User: The target is an acyl carrier protein from Micromonospora, and the binder is a nanobody.

Target sequence: MPIQESELIDTVKRVLADVTHDDAVLEMDLDTQLREDLGIDSMTSLTFLMALEDAVDGFFVDATTLEAEHFQTIGSIYEYVRTQLSTAKIA

Starting nanobody: QVQLVESGGGLVQAGGSLRLSCAASGSISNVLFTGWYRQAPGKQRELVATISADGRIEYADSVKGRFTISRDNAKNTVYLQMNSLKPEDTAVYYCRHIIFDDSGLTSYWGQGTQVTVSS

A model of the two together, with the target as the first chain:
Amino acid sequence: MPIQESELIDTVKRVLADVTHDDAVLEMDLDTQLREDLGIDSMTSLTFLMALEDAVDGFFVDATTLEAEHFQTIGSIYEYVRTQLSTAKIA
Amino acid sequence: QVQLVESGGGLVQAGGSLRLSCAASGSISNVLFTGWYRQAPGKQRELVATISADGRIEYADSVKGRFTISRDNAKNTVYLQMNSLKPEDTAVYYCRHIIFDDSGLTSYWGQGTQVTVSS
């Protein structure tokens, strides 16, 4: 089942809002920086990725593909999730 | 800073077993993945096994059923039990932690341990 871009972005934002306890995230731009703009610390970063795996059916973080650049902004983590879903769509 | 030290490598005959250990020194927290990788001479480093923070384990197809990754959090140590070893398993084996720290997502590698499987 294909996932629309806007639907996936909304899901990523919802998870991020939940782990940060800040609903303002839902209205933020994709260029919003996770660390500098939202103040996400290392524990919240781990919690966020684990929550994304639970929320996005078929998405798993892959140790061979995840890079630091993926975790810079709302947009960059969205792109990582989208790419992983495309790679895993047959499985 | 995290320092990773692998041990348990050596020379073993085909069909034999070895257990690799990856001990972390220093403070470790927020580990997303720990993995074992290997590199044979003239080849690219390849993933062998990973264990995620929530305990999800994955193996390369070439080692499924023969290798087992496990973790002992009390000892800050990750293991790779390698059974039914083949000459094709000969490589330097590296452990890797992917963690979140103050600078963001960071990867730490060990120095490697040689595994040599003779026929």

Where does the nanobody sit?

Expert: It covers a largely hydrophobic helical surface of the target, including Met43, Leu46, Leu49, Met50 and Phe71, and the loop from Phe60 to Glu67. The target's Arg35, Ser42 and Glu53 offer polar partners. Numbering is sequential along each chain and follows no antibody scheme. All structures and outcomes here are computed predictions, with no assay behind them.

User: Would F33V with L105F be expected to raise or lower binding?

Expert: Lower it sharply, by prediction. The binder's Phe33 rests on target Val61, Asp62 and Ala63, and its Leu105 on target Leu66, Glu67 and Ala68. The mutant has no reliable placement, so its contacts are unknown, but shrinking one side chain and enlarging the other may spoil the fit along this loop.

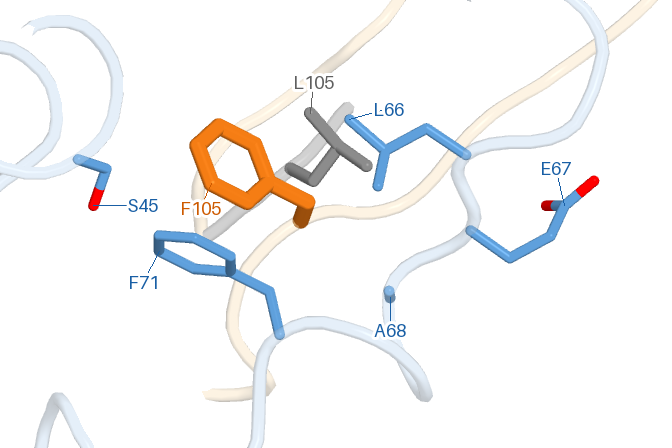
L105F near target Leu66, Glu67 and Ala68, with the old side chain gray, the new one orange and target residues blue. Throughout, dashed lines are the polar contacts of just the one model drawn; some don't hold up in repeat predictions, and the text doesn't count them.

User: Are N30L, R56A and F100Y likely to make the binder stickier?

Expert: No, it is predicted to be far less sticky, with no dependable pose. The binder's Asn30 hydrogen-bonds to target Ser42, and its Arg56 forms a salt bridge with target Glu53. Leucine and alanine side chains can do neither. Tyrosine also adds a hydroxyl where binder Phe100 nestles against target Leu46, Leu49 and Phe71.

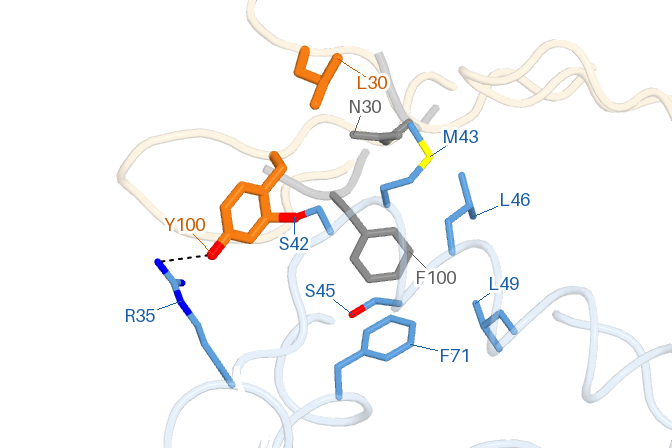
F100Y and N30L near target Ser42, Met43, Leu46 and Phe71.

User: Is the D54T, R56S, S103R mutant a tighter or looser binder?

Expert: Much looser in the prediction, and its position is uncertain. Besides its salt bridge, binder Arg56 lies against target Phe60 and hydrogen-bonds to the backbone of Val61, and serine is probably too short to replace it. Binder Ser103 grazes target Arg35, so arginine there might add repulsion.

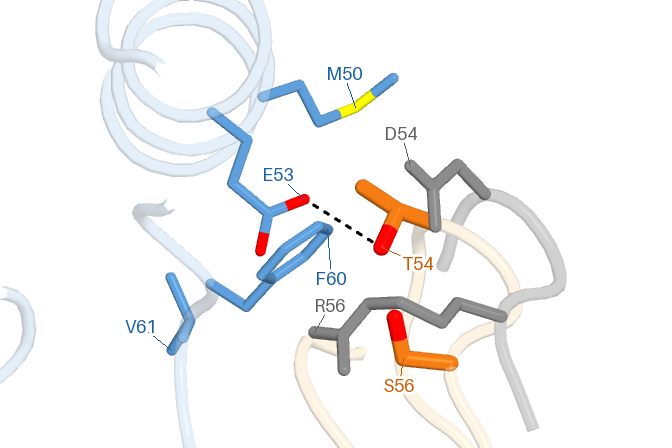
D54T and R56S near target Met50, Glu53, Phe60 and Val61.

User: With F33Y, D102M and L105F, would you call the binder stronger or weaker?

Expert: Far weaker, as modelled, with no clear docking arrangement. Binder Asp102 bonds to target Arg35 through backbone, which methionine could in principle preserve. The larger side chains at binder positions 33 and 105 may crowd the target loop, though the effects cannot be separated.

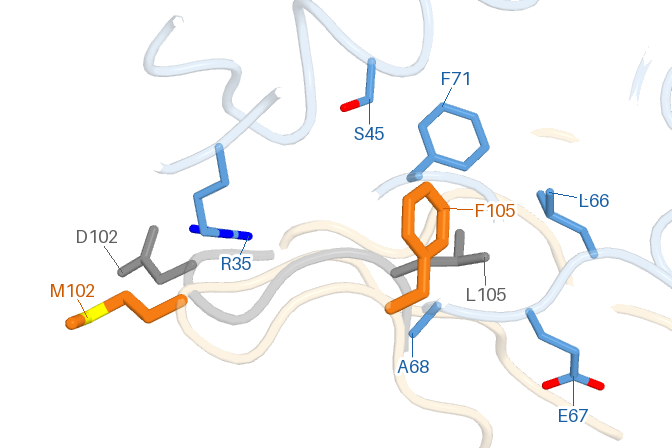
L105F and D102M near target Arg35, Leu66, Glu67 and Ala68.

User: How do you rate F33M, S103L and L105N for binding?

Expert: Very harmful, the prediction suggests. The new contacts are unresolved, but methionine lacks the flat ring that binder Phe33 lays on the target loop, and asparagine puts a polar amide where binder Leu105 offers a hydrophobic surface.

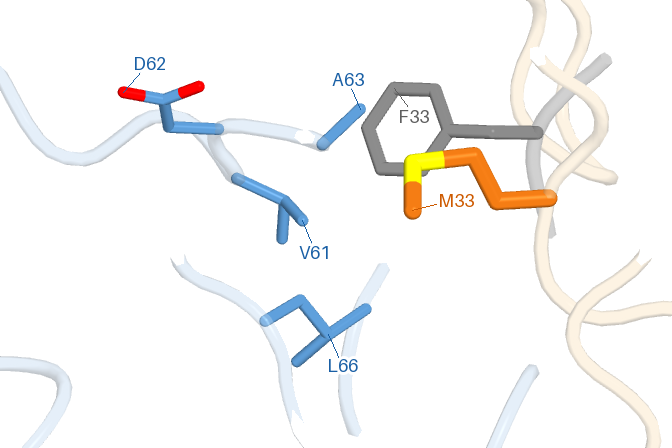
F33M near target Val61, Asp62, Ala63 and Leu66.

User: Should R56G with F100Y raise or lower binding?

Expert: It is expected to lower it greatly, leaving no credible pose. Glycine removes the whole side chain that reaches target Glu53, Phe60 and Val61, while tyrosine's hydroxyl may be costly to bury near target Leu49 and Phe71. Either could account for the loss.

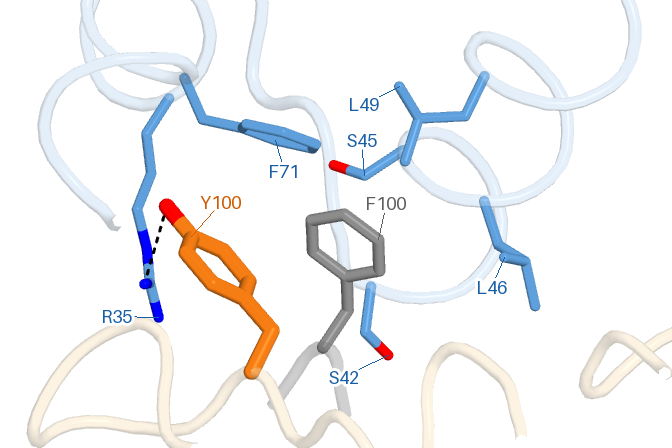
F100Y near target Ser42, Ser45, Leu46, Leu49 and Phe71.

User: Would S52A, D54N and S103Y make the binder stickier?

Expert: Yes, it is predicted to be stickier. Binder Asp54 touches target Met50 but sits near the like charge of Glu53. Neutral Asn54 keeps the Met50 contact and hydrogen-bonds to Glu53. Binder position 52 has no lasting contact before or after, and position 103 loses its faint touch on target Arg35. Relief of repulsion is a plausible reason, although D54N is not tested alone. All three mutations carry forward in the best design so far.

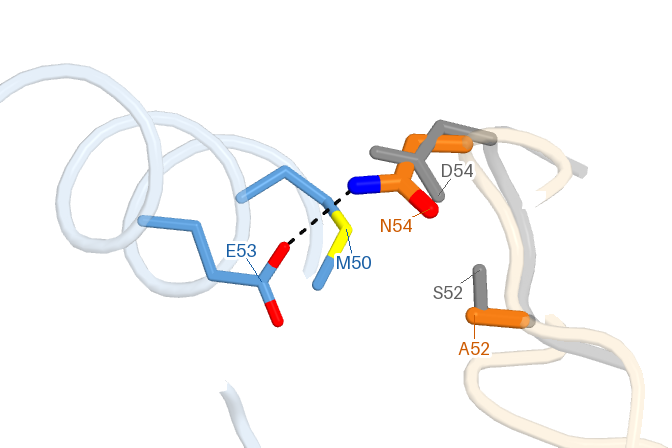
D54N and S52A with target Met50 and Glu53.

User: Relative to that design, is the F100L, L105W mutant tighter or looser?

Expert: Far looser, by computation, and it cannot be placed with confidence. Leucine may underfill the space that binder Phe100 occupies between the target's Ser42 to Leu49 stretch and Phe71, while tryptophan may be too bulky beside target Leu66 and Ala68.

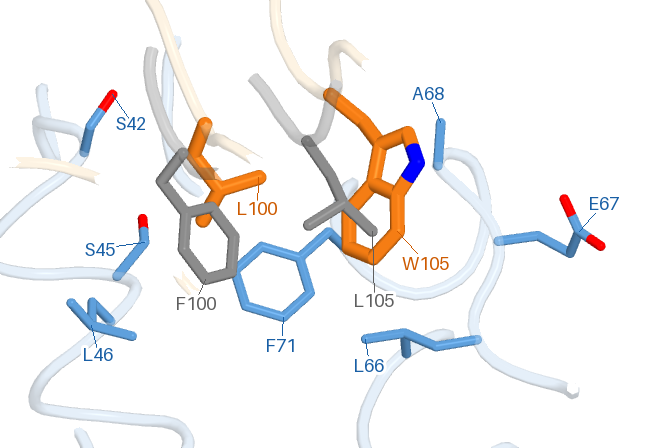
F100L and L105W near target Leu46, Leu66, Ala68 and Phe71.

User: Would N30S, F100T and D101N give a stronger or weaker binder?

Expert: A much weaker one is predicted, with no settled pose. Threonine is unlikely to cover the hydrophobic patch under binder Phe100, and serine may not reach target Ser42 as Asn30 does. Binder Asp101 has a backbone hydrogen bond to target Arg35, which says little about changing its side chain.

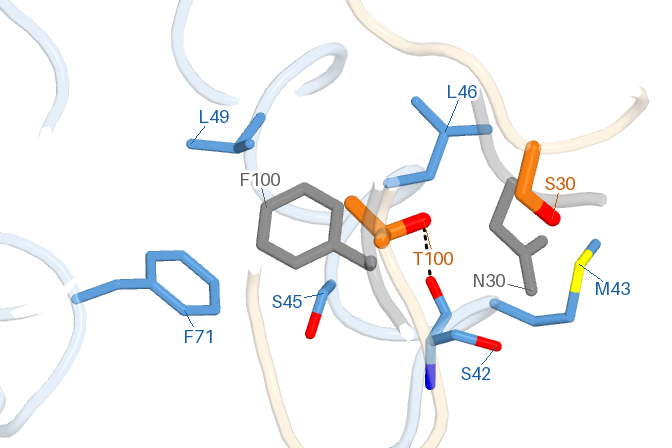
F100T and N30S near target Ser42, Met43, Leu46 and Phe71.

User: Rate F33Y, A53P and D102E as a change to binding.

Expert: Strongly harmful, as computed, and the new contacts are unclear. Binder Ala53 sits against target Leu46 and Met50, where proline could distort CDR2. Tyrosine adds a hydroxyl by the target loop that may not fit. Binder Asp102 only brushes target Arg35 in the best design so far.

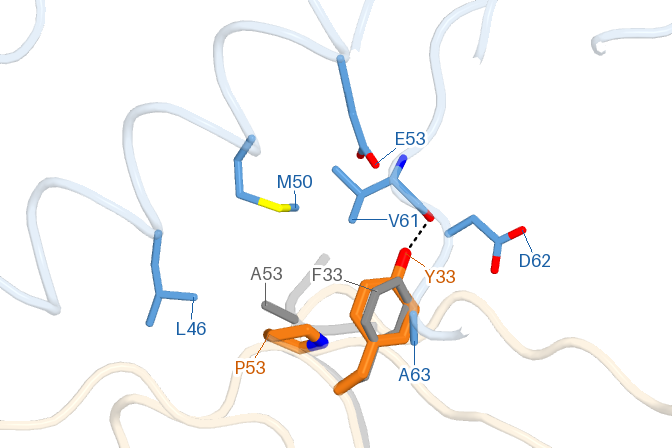
F33Y and A53P near target Leu46, Met50, Val61 and Ala63.

User: Would you expect V31D with L32M to raise or lower binding?

Expert: Lower it by a wide margin, the prediction says, without a trustworthy pose. Binder Val31 skims target Leu46, and binder Leu32 presses on Leu46 and Leu49. Aspartate brings a charge to the edge of this greasy patch, and flexible methionine may fit it less snugly than leucine.

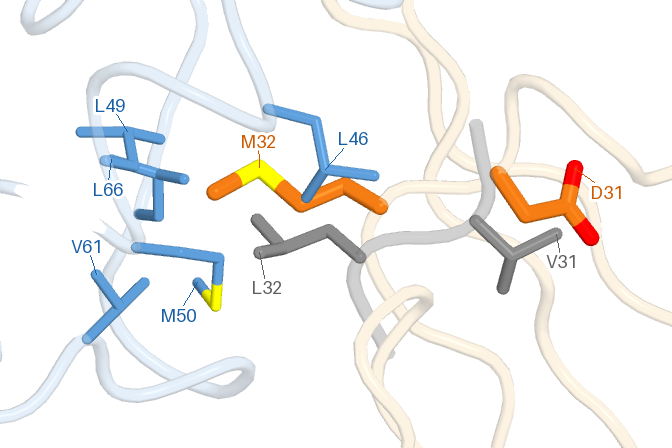
L32M and V31D near target Leu46, Leu49 and Met50.

User: Is the binder likely to be stickier with L32K, I98E and F100Y?

Expert: No, far less sticky in the prediction, which finds no convincing placement. Binder Leu32 and Phe100 share target Leu46 and Leu49, and binder Ile98 meets target Ala63. All three become charged or more polar, and stripping water from such groups against a nonpolar surface is probably costly.

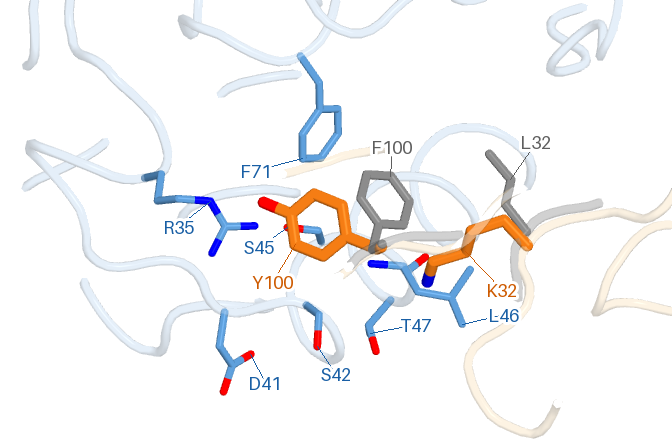
L32K and F100Y, overlaid on the earlier design's pose, near target Ser42, Ser45, Leu46 and Phe71.

User: Is the N30Y, R56L, L105F mutant tighter or looser?

Expert: Much looser, as modelled, with its orientation in doubt. Leucine cannot reproduce binder Arg56's bonds to target Glu53 and Val61, and phenylalanine may crowd target Leu66 to Ala68. Tyrosine replaces the asparagine bonded to target Ser42, but its own effect cannot be read from this combination.

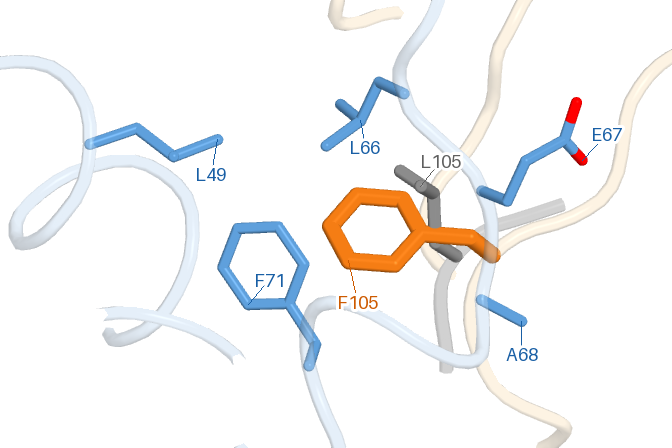
L105F near target Leu49, Leu66, Glu67, Ala68 and Phe71.

User: If R56V and D102W were made, would the binder be stronger or weaker?

Expert: Far weaker is the expectation, and no firm pose emerges. Valine is short and uncharged, so it cannot pair with target Glu53. Tryptophan adds bulk near target Arg35. Every mutant that replaces binder Arg56 fares badly, which suggests it matters, though it never changes alone.

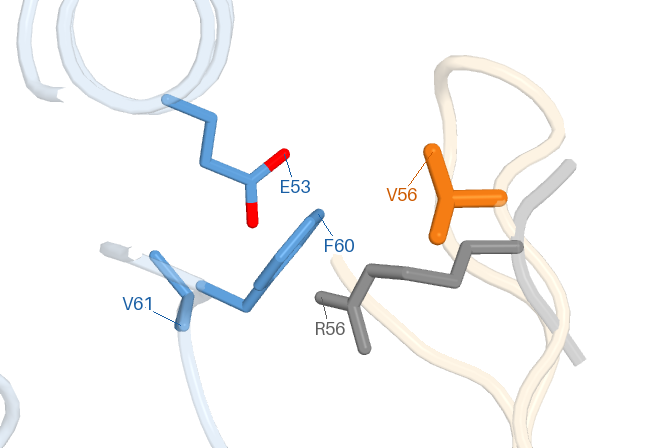
R56V near target Glu53, Phe60 and Val61.

User: How would you rate N30L, F33T and R56N?

Expert: Very harmful to predicted binding, with no reliable new contacts. Leucine gives up the side-chain hydrogen bond to target Ser42. Binder Phe33 and Arg56 both hold the target loop around Val61, and shortening them together may release it.

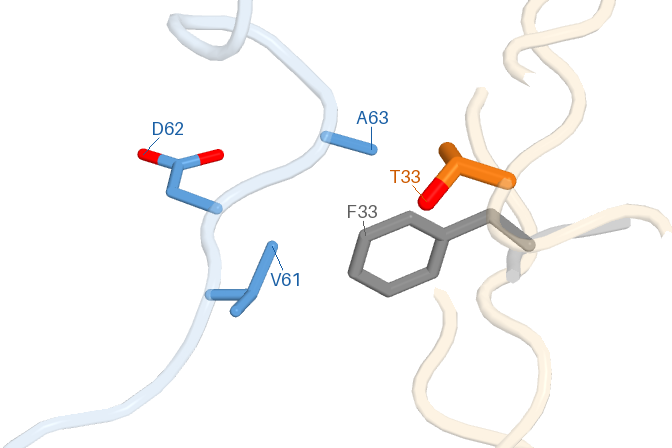
F33T near target Val61, Asp62 and Ala63.

User: Would D101E with L105F raise or lower binding?

Expert: Lower it steeply, by prediction, leaving the pose undetermined. Glutamate keeps binder Asp101's charge and could keep its backbone bond to target Arg35. Suspicion therefore falls on phenylalanine against target Leu66 to Ala68, especially as every mutant containing L105F does poorly, but that remains an inference.

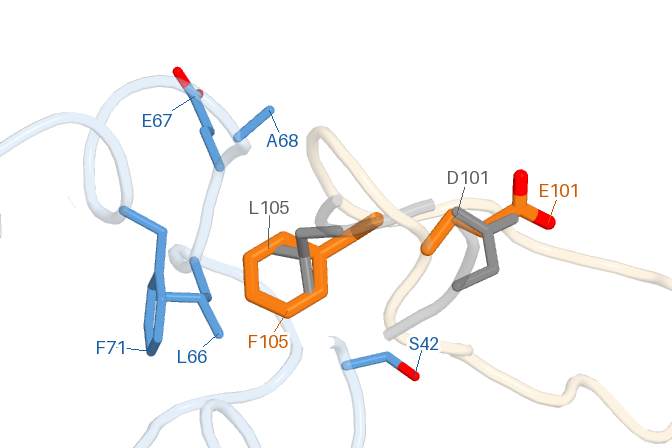
L105F and D101E near target Ser42, Leu66, Ala68 and Phe71.

User: Are E58T, I99L and T106Q likely to make it stickier?

Expert: Yes, stickier according to the prediction. None of these binder positions touches the target consistently, before or after, so the contacts do not explain the gain. All three mutations join the best design so far.

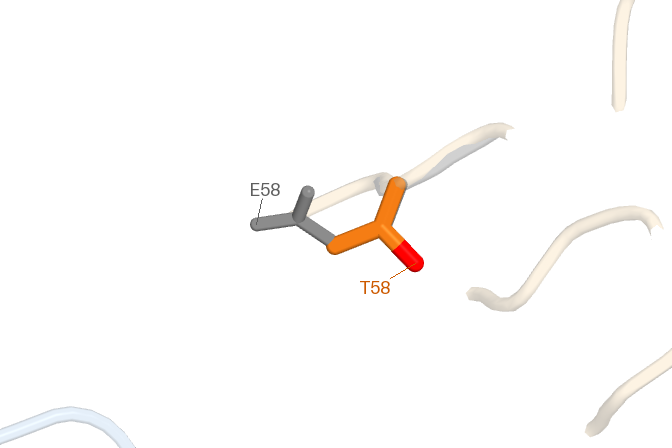
E58T, with no target residue close enough to be drawn.

User: Relative to that design, is the N30Y, R96V mutant tighter or looser?

Expert: Tighter, as modelled. Binder Tyr30 loses asparagine's hydrogen bond to target Ser42 but still lies against Ser42 and Met43, and now reaches Leu46. Binder Arg96, bonded to the backbone of target Ala63 in the starting design, hardly meets it by this stage, and Val96 makes no lasting contact. Binder Asp101 also gains a backbone hydrogen bond to target Ser42.

Wider hydrophobic coverage may help, though either mutation could be responsible. The result also suggests that the earlier mutant containing N30Y suffers from its other mutations. Both changes carry forward.

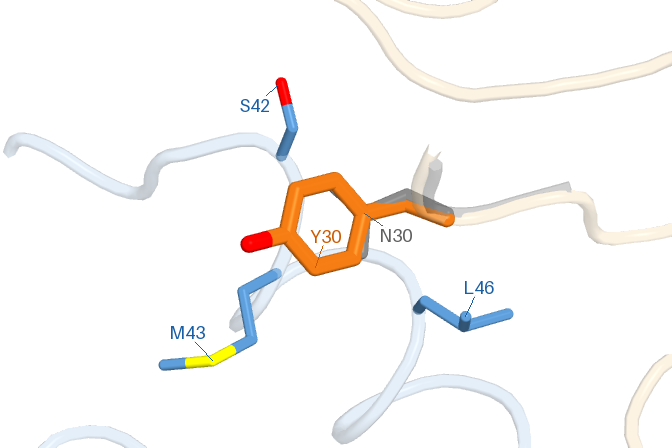
N30Y near target Ser42, Met43 and Leu46.

User: Would Y30D with L32E make a stronger or weaker binder?

Expert: A far weaker one is predicted, with no secure placement. Binder Tyr30 and Leu32 together cover target Met43, Leu46 and Leu49. Two carboxylates would probably suit this hydrophobic surface poorly and might repel each other.

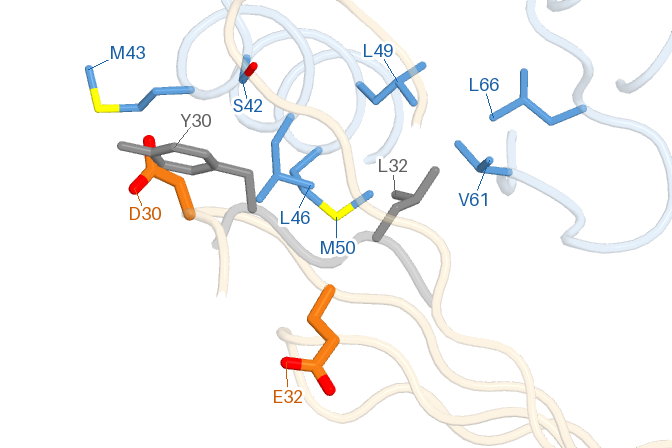
L32E and Y30D, overlaid on the earlier design's pose, near target Ser42, Met43, Leu46 and Leu49.

User: Which design is best overall?

Expert: The one carrying N30Y, S52A, D54N, E58T, R96V, I99L, S103Y and T106Q. Its predicted binding is far better than the starting nanobody's, and confidence in the modelled interface is moderate.

Final sequence: QVQLVESGGGLVQAGGSLRLSCAASGSISYVLFTGWYRQAPGKQRELVATIAANGRITYADSVKGRFTISRDNAKNTVYLQMNSLKPEDTAVYYCVHILFDDYGLQSYWGQGTQVTVSS

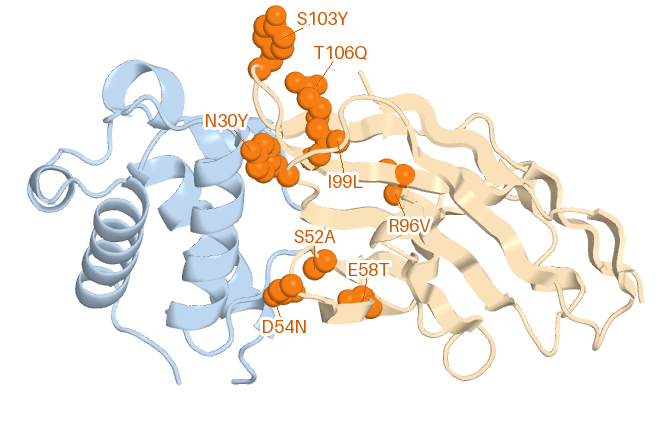
The whole final complex, with the target pale blue, the binder pale orange and side chains that differ from the start as orange spheres.

User: What does this target want from a binder?

Expert: The predictions favor hydrophobic and aromatic side chains over the target's helical face: binder Tyr30 on Met43 and Leu46, Leu32 on Leu46 and Leu49, a small Ala53 on Leu46, and Phe100 among Leu46, Leu49 and Phe71. Along the target stretch from Val61 to Ala68, they favor keeping binder Phe33, Ile98 and Leu105, with framework Leu47 against target Thr64.

Near target Glu53, they favor a long, positive Arg56 and a neutral hydrogen-bonding Asn54 on the binder. Binder residues 101 to 103 make backbone hydrogen bonds to target Ser42 and Arg35, so their side-chain needs are less clear.

They disfavor mutants that put charges at binder positions 30 to 32 or 98, remove Arg56, or replace Phe33, Phe100 or Leu105, even with similar residues. Because the mutations always come in groups, each of these preferences is inferred from combinations.